Substitutions in a minibinder designed against a GAF domain

The starting design was a 93-residue minibinder that laid three helices against a GAF domain-containing protein from Burkholderiales.

Target sequence: MFGQRLFTVLAYDATSSRLGRLHSNRPDINPVGGMKRVTQSRWAEQVLHRGEIFRGSTRDDLQAVFSEYEVLWSIGCESVLNIPVRNAGITLGTLNLLDEAGRYDRADLDLAFVFAQLTVSTMEVQARQMRARDEPGRLEQV

Starting design: SVTLKDKKGNRYIVEPSGEPNSEGPVLSDHYGEYEILEFSPVALIELMTEEELKEHYEKFVENYGSDKTFEEFKEIVKRVRKEILEEYGLEVE

Predicted structure:
Amino acid sequence: MFGQRLFTVLAYDATSSRLGRLHSNRPDINPVGGMKRVTQSRWAEQVLHRGEIFRGSTRDDLQAVFSEYEVLWSIGCESVLNIPVRNAGITLGTLNLLDEAGRYDRADLDLAFVFAQLTVSTMEVQARQMRARDEPGRLEQV
Amino acid sequence: SVTLKDKKGNRYIVEPSGEPNSEGPVLSDHYGEYEILEFSPVALIELMTEEELKEHYEKFVENYGSDKTFEEFKEIVKRVRKEILEEYGLEVE
């Protein structure tokens, strides 16, 4: 499951419709600490609102969903697994794995969901402590 | 607590669930006692009692509608932790 070209962790605040990146294994491409406002999309409805895994198998699947697809392609990302972190019917964030085409076609979803479950308490704590920071410009337009 | 070491020689102290530690990655505000470095999957490498694992399992079933048994859940937790250690080049001291 691990060994990804890109692995990120995002916190999601459903009340304000904001995503914040808490972790990236490529901070040169995806900087930590930025917040973005979520816009209406099929991806947001599936992953954030319904709390369902999204799986894309090809370069074209990334292009269809992510506006930053050219950056993703430039580092060899051609597939994706977006895992919602759920608690009490609410999405707290996502774990995001990107790699070569087809990498997640046979992903072990039990492993993915247990991983997400282990992050629930930490994600709540980190999101609370991120919100306690009083930094200008924390909210960026998506 | 568990001490982890990476290949560069950096050390991380993982406290029992929910406690910050004073000697590893720390969370701080601009005025305070912790620095927010970033969330890391390494923070998931902690020892849990059987009772703590049962609490996580019950939430896991509620949150994801899983049909896994508690014993299967524990085995999967071990696999997740092993993969995190391998991915980040860490070992338990």
């Amino acid at each position: 499951m691990f060994g990804q070209r890109l692995f990120t962790v995002l916190a999601y605040d459903a009340t304000s419709s904001r995503l914040g990146r808490l972790h990236s294994n490529r901070p040169d491409i995806n900087p930590v600490g930025g917040m973005k406002r979520v816009t209406q999309s099929r991806w947001a409805e599936q992953v954030l609102h319904r709390g369902e895994i999204f799986r894309g198998s090809t370069r074209d699947d990334l292009q269809a969903v992510f506006s930053e697809y050219e950056v993703l392609w430039s580092i060899g990302c051609e597939s994706v697994l977006n895992i919602p972190v759920r608690n009490a019917g609410i999405t707290l964030g996502t774990l995001n794995l990107l790699d070569e085409a087809g990498r997640y076609d046979r992903a072990d979803l039990d492993l993915a969901f247990v991983f997400a479950q282990l992050t629930v308490s930490t994600m709540e704590v980190q999101a609370r402590q991120m919100r306690a920071r009083d930094e200008p410009g924390r909210l960026e337009q998506v | 607590s568990v001490t982890l070491k990476d290949k560069k020689g950096n050390r991380y102290i993982v406290e029992p669930s929910g406690e910050p530690n004073s000697e590893g990655p720390v969370l701080s505000d601009h005025y305070g006692e912790y620095e927010i470095l970033e969330f890391s999957p390494v923070a998931l490498i902690e020892l849990m009692t059987e009772e703590e694992l049962k609490e996580h399992y019950e939430k896991f079933v509620e949150n994801y509608g899983s049909d896994k048994t508690f014993e299967e859940f524990k085995e999967i937790v071990k696999r997740v932790r092993k993969e995190i250690l391998e991915e980040y080049g860490l070992e338990v001291e």

Much of the site lay along the target helix running from D110 to Q126. The binder's first helix placed F39 against target V9, L22, T119 and T122, and L44 against F115 and L118. Its second helix brought F60, N63 and Y64 to target F113, Q117 and the strand around R86. Its third covered target L111, V114 and F2, while binder K68 and R79 formed salt bridges with target D110 and D108. All structures and changes in binding described here came from computational prediction, with no laboratory measurement. Each candidate was compared with the parent, the best design up to that point, and substitutions always refer to the binder.

(1) F60→V was predicted to impair binding greatly. In the second helix, the phenylalanine ring had covered target F113, V114 and Q117, whereas valine reached only Q117. The binder also moved, and its F39 lost a backbone hydrogen bond to target L22. Valine was probably too short to cover this hydrophobic patch.

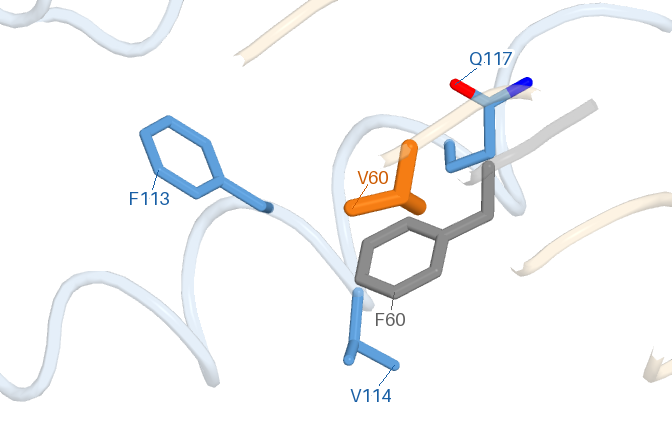
F60→V beside target F113, V114 and Q117, with the old side chain in gray, the new one in orange and target residues in blue. The close-ups each come from a single predicted structure, whose polar contacts are dashed; some don't hold up in repeat predictions, and the text doesn't count them.

(2) With F39→T, L44→H and F73→V together, the candidate ranked far lower. The model could not place it reliably, so its contacts were unknown. The original side chains had made hydrophobic contacts in the first and third helices, F73 with target V114. Smaller or more polar replacements plausibly weakened several of these at once, though none could be singled out.

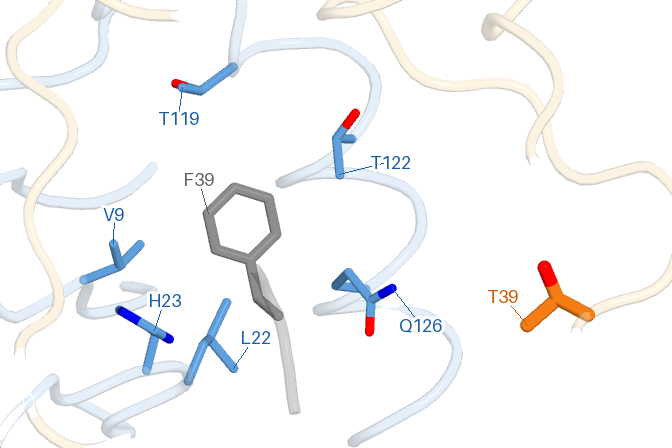
F39→T, with the candidate laid onto the parent's pose, near target V9, L22, H23, T119, T122 and Q126.

(3) Predicted binding was weaker after M48→F, F60→Y and Y64→H. Loop position 48 only grazed target L118 either way, and tyrosine at 60 kept the contacts of phenylalanine. The clearest change was at 64, where tyrosine had hydrogen-bonded to the backbone of target P84 and R86 and lain against R86, F113 and Q117. Histidine retained only F113, making it the likeliest, though not an isolated, cause.

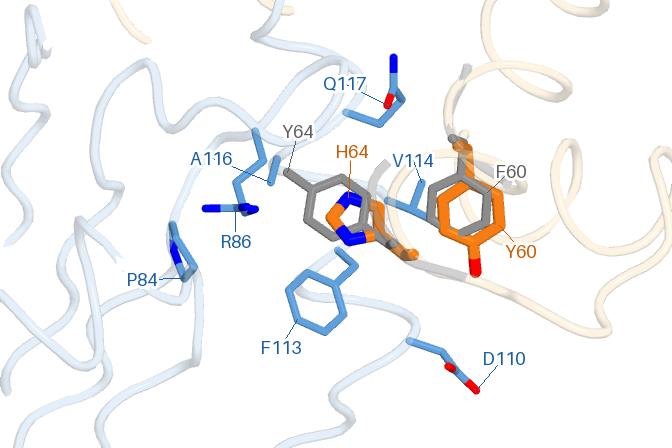
F60→Y and Y64→H with target P84, R86, F113, V114, Q117 and their neighbours.

(4) The combination of I36→E, R79→Q and E83→Y left predicted binding about the same. Position 36 gave up its contact with target R133, and position 79 its salt bridge with D108. Tyrosine at 83, in the third helix, kept target F2 while adding M1 and a hydrogen bond to Q4. Gains and losses may have cancelled, and the parent was retained.

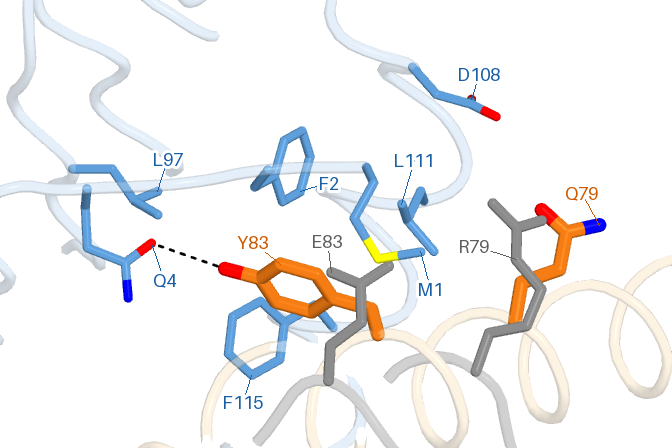
E83→Y and R79→Q among target residues including M1, F2, Q4, D108 and L111.

(5) I76→L was predicted to improve binding, and this candidate became the parent. Both isomers touched target D110, L111 and V114 from the third helix, so local contacts did not explain the gain. Leucine branches farther from the backbone and generally suits a helix better, which may have let the binder settle differently. In the adjusted pose, binder P41 gained target F115 and L118 and binder E38 gained F7, while F39 lost V9 and its backbone bond to L22.

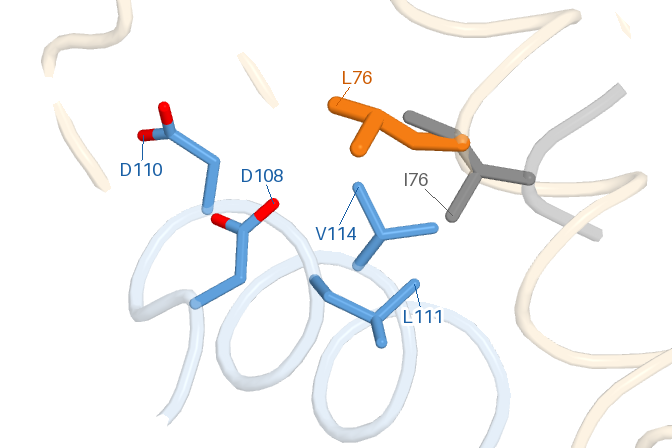
I76→L with target D108, D110, L111 and V114.

(6) A candidate carrying Y31→S, V77→D and E83→L was far less likely to bind, by the model. Loop position 31 had no lasting contact with the target in either form, and leucine at 83 still met F2. Aspartate at 77 put a charge at the edge of target V114 and L118, where shedding water would be costly. That was a plausible cause, although the other substitutions could have contributed.

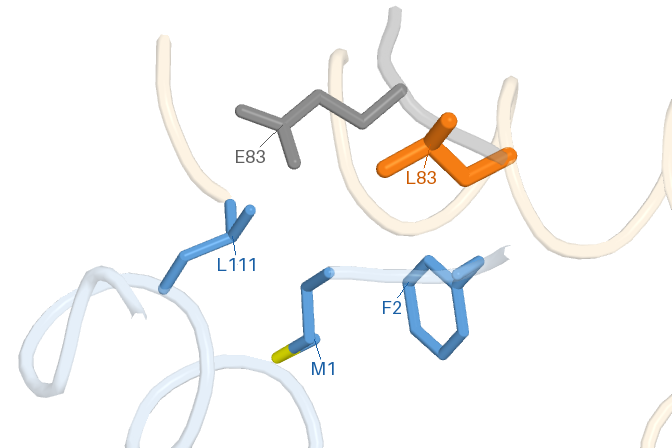
E83→L near target M1, F2 and L111.

(7) H56→Q, F60→Y and L76→I together ranked lower. Glutamine at 56, in the second helix, turned a marginal contact with target Q117 into a hydrogen bond, and positions 60 and 76 kept their partners. Binder P41 and I45, however, lost target L118. Undoing the substitution of candidate 5 may have been enough to outweigh the new bond.

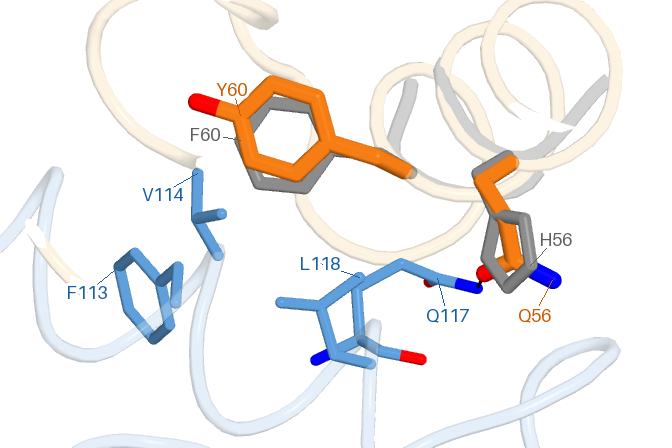
F60→Y and H56→Q against target F113, V114, Q117 and L118.

(8) S40→A made no appreciable difference to predicted binding and was not carried forward. Serine, in the first helix, had made no consistent contact with the target, and alanine merely brushed T122. Exchanging one small side chain for another apparently mattered little there.

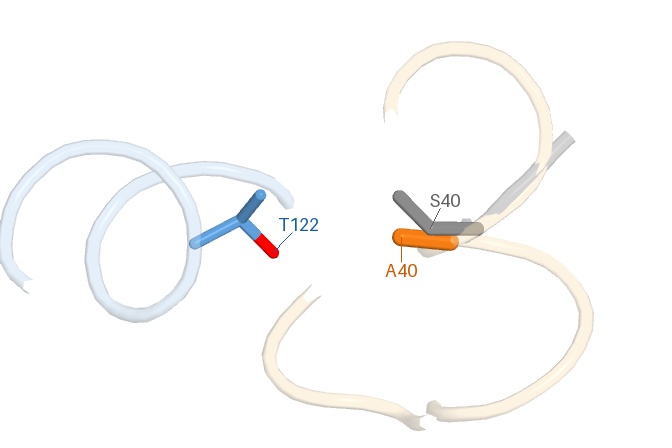
S40→A next to target T122.

(9) F60→M weakened predicted binding. Methionine kept target V114 and Q117 but lost F113, and binder D67 came close to the like charge of target D110. Valine had also lost F113, and with a larger penalty, which suggested that the position needed reach and was best served by an aromatic ring.

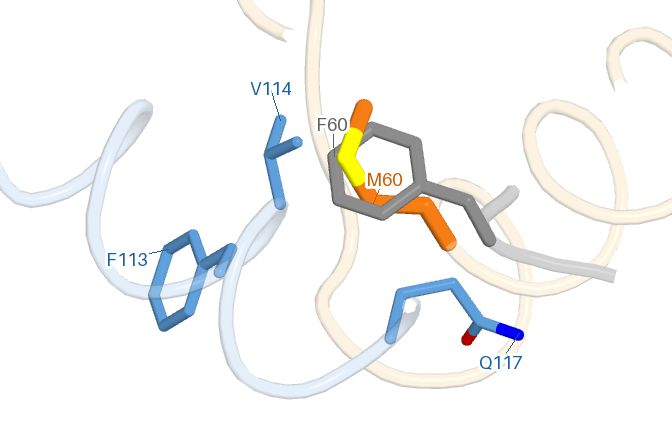
F60→M facing target F113, V114 and Q117.

(10) Y64→I also ranked below the parent. Isoleucine touched only target F113, giving up R86, Q117 and the hydrogen bonds to the backbone of P84 and R86, and the binder shifted. Tyrosine seemed to suit this spot because its ring could lie against the target helix while its hydroxyl reached the adjoining strand.

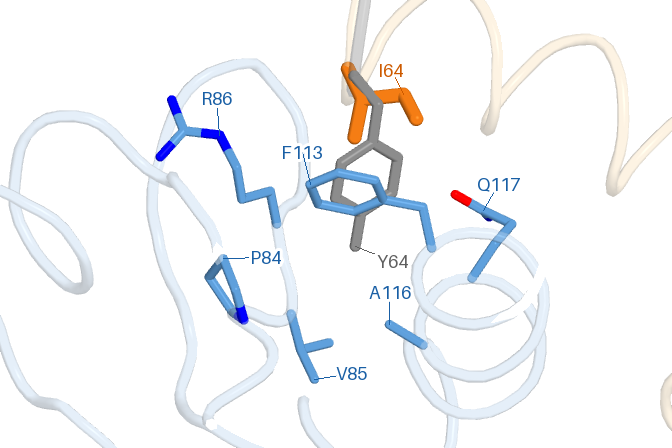
Y64→I with target P84, V85, R86, F113, A116 and Q117.

(11) S40→Q was predicted to impair binding. Neither side chain held a stable contact with the target, yet the binder adopted a different pose. The contacts offered no explanation, although the tolerance of alanine hinted that a longer side chain was harder to accommodate.

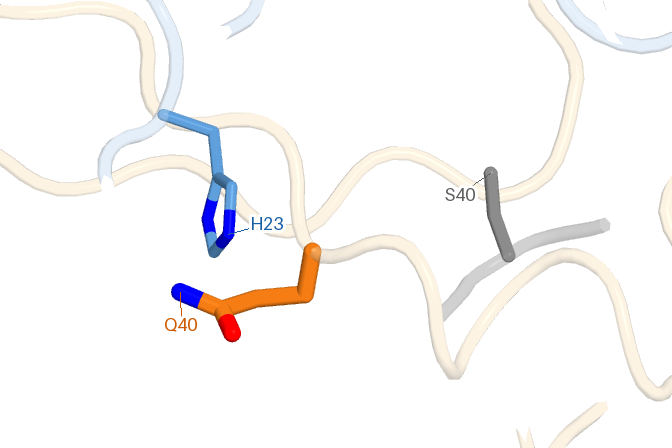
S40→Q near target H23, with the parent laid onto the candidate's pose.

(12) Predicted binding was much weaker with S40→Q, Y64→K and R79→T. Glutamine at 40 again found no partner. Lysine at 64 kept only target F113 and lost the bonds to the strand, while threonine at 79 kept L111 but lost the salt bridge with D108. Since S40→Q was unfavorable alone, as was an earlier replacement of Y64, several penalties probably added up.

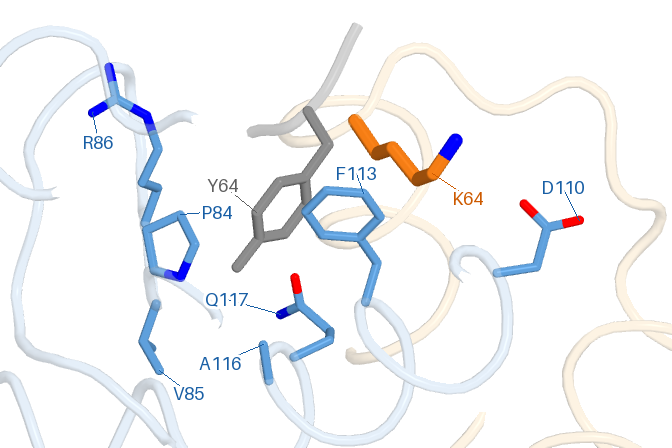
Y64→K amid target P84, R86, D110, F113, Q117 and nearby residues.

(13) L37→I made the design less likely to bind, by the model. Leucine, in the first helix, had only skimmed target H23, and isoleucine skimmed L22 and Q126 from a different pose. Such faint contacts explained little, though branching next to the backbone may have disturbed the helix.

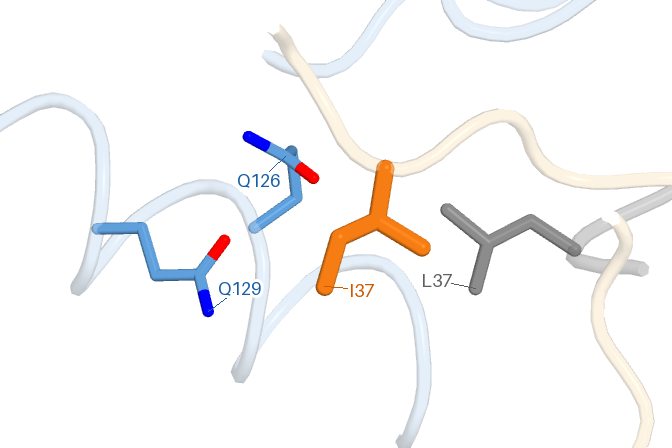
L37→I near target Q126 and Q129, with the parent laid onto the candidate's pose.

(14) The Y64→L candidate ranked lower. Like histidine, isoleucine and lysine, leucine retained only target F113, and the neighbouring binder residue N63 also lost its packing against R86. Hydrophobic bulk alone did not appear to replace tyrosine's reach and hydrogen bonding.

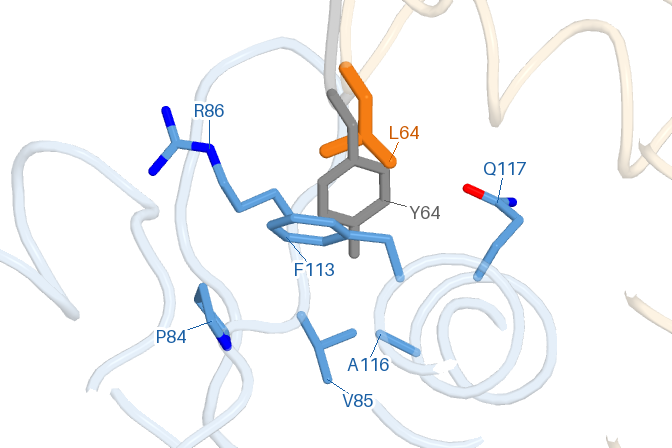
Y64→L beside target P84, V85, R86, F113, A116 and Q117.

(15) R79→Q, made alone, was predicted to impair binding. Glutamine still rested against target L111 but could not form a salt bridge with D108, and the binder moved, its P41 leaving target F115 and L118. The charge pair therefore seemed useful. Its loss had been tolerated in candidate 4, perhaps because of the accompanying substitutions or the different parent.

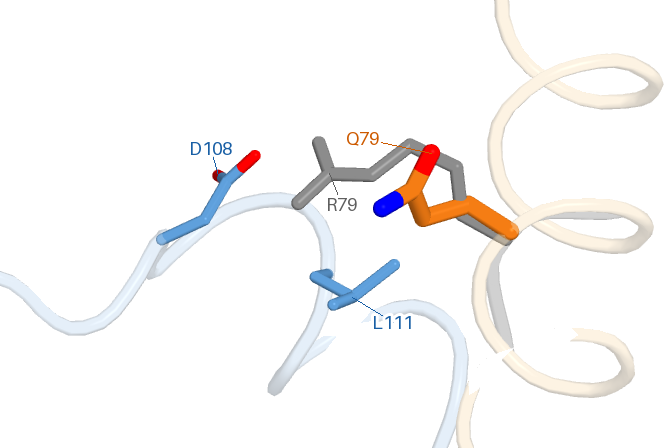
R79→Q with target D108 and L111.

(16) E38→I, L44→I and L76→W together gave weaker predicted binding. In the first helix, isoleucine at 38 kept target F7 but lost a hydrogen bond to Q4, and isoleucine at 44 loosened the contact with L118. Tryptophan at 76 kept leucine's partners and added D108. The extra bulk brought no net benefit in this combination, and the cost could not be assigned to any one substitution.

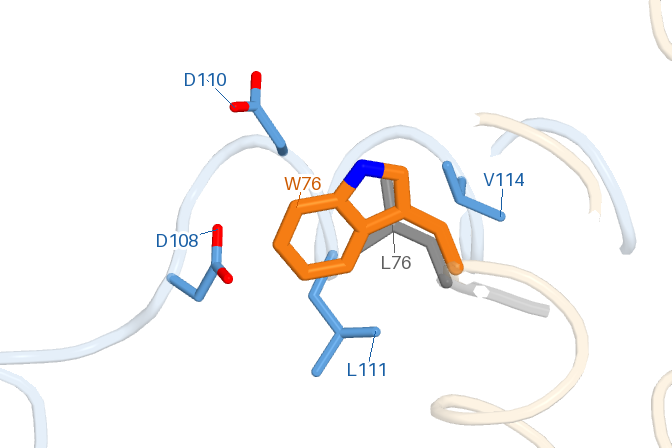
L76→W against target D108, D110, L111 and V114.

(17) E19→K, L37→Y and H56→K were together predicted to improve binding, and all were carried forward. Where leucine at 37 had hardly reached target H23, tyrosine lay against F7, V9, L22, H23, T122, M123 and Q126. This largely nonpolar surface between strands and helix suited a broad ring with a polar tip. Lysine at loop position 19 gained target V125, whereas lysine at 56 remained peripheral, near Q117 and S121. The tyrosine was the most plausible source of the gain, but it was not tested alone.

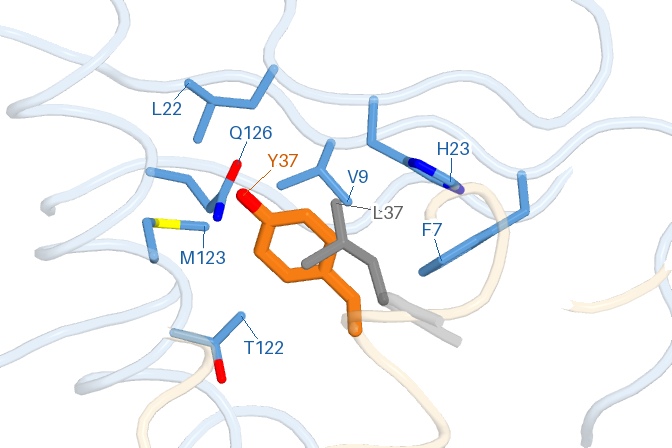
L37→Y among target F7, V9, L22, H23, T122, M123 and Q126.

Candidate 17 was the best design overall. It carried E19→K, L37→Y, H56→K and I76→L, ranked far higher than the starting design, and had a confidently modelled interface.

Final design: SVTLKDKKGNRYIVEPSGKPNSEGPVLSDHYGEYEIYEFSPVALIELMTEEELKEKYEKFVENYGSDKTFEEFKELVKRVRKEILEEYGLEVE

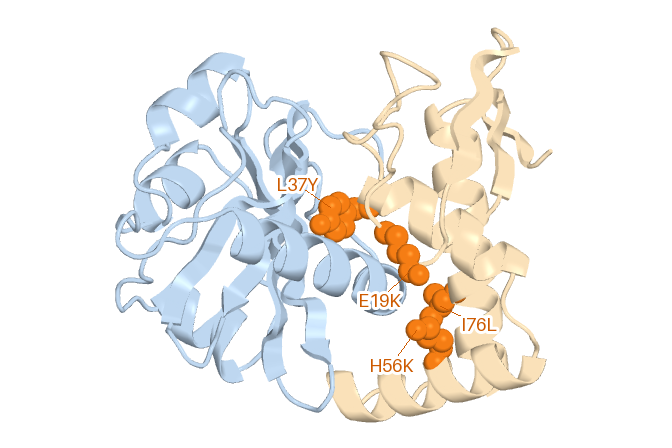
The final complex, with the target in pale blue, the binder in pale orange and side chains that differ from the start as orange spheres.

The predictions favored a binder that covered the hydrophobic face of the target helix and secured polar contacts along its edges. The best-supported positions were binder 60, where phenylalanine spanned target F113 and V114, and binder 64, where tyrosine bonded to the backbone of target P84 and R86. Leucine was preferred to isoleucine at 76, over target L111 and V114, and arginine to glutamine at 79, opposite D108. With less direct evidence, the predictions favored tyrosine at 37, which occupied much of the surface first covered by binder F39. The final model also kept nonpolar residues at 41, 44, 45 and 80 around target L118, N63 bonded to the target strand, K68 paired with target D110, and the end of the third helix against target F2. The changes to avoid, by the model, were smaller or non-aromatic side chains at 60 and 64, loss of the charge at 79, glutamine at 40, isoleucine at 37 and, more tentatively, polar or charged groups facing target V114 and L118.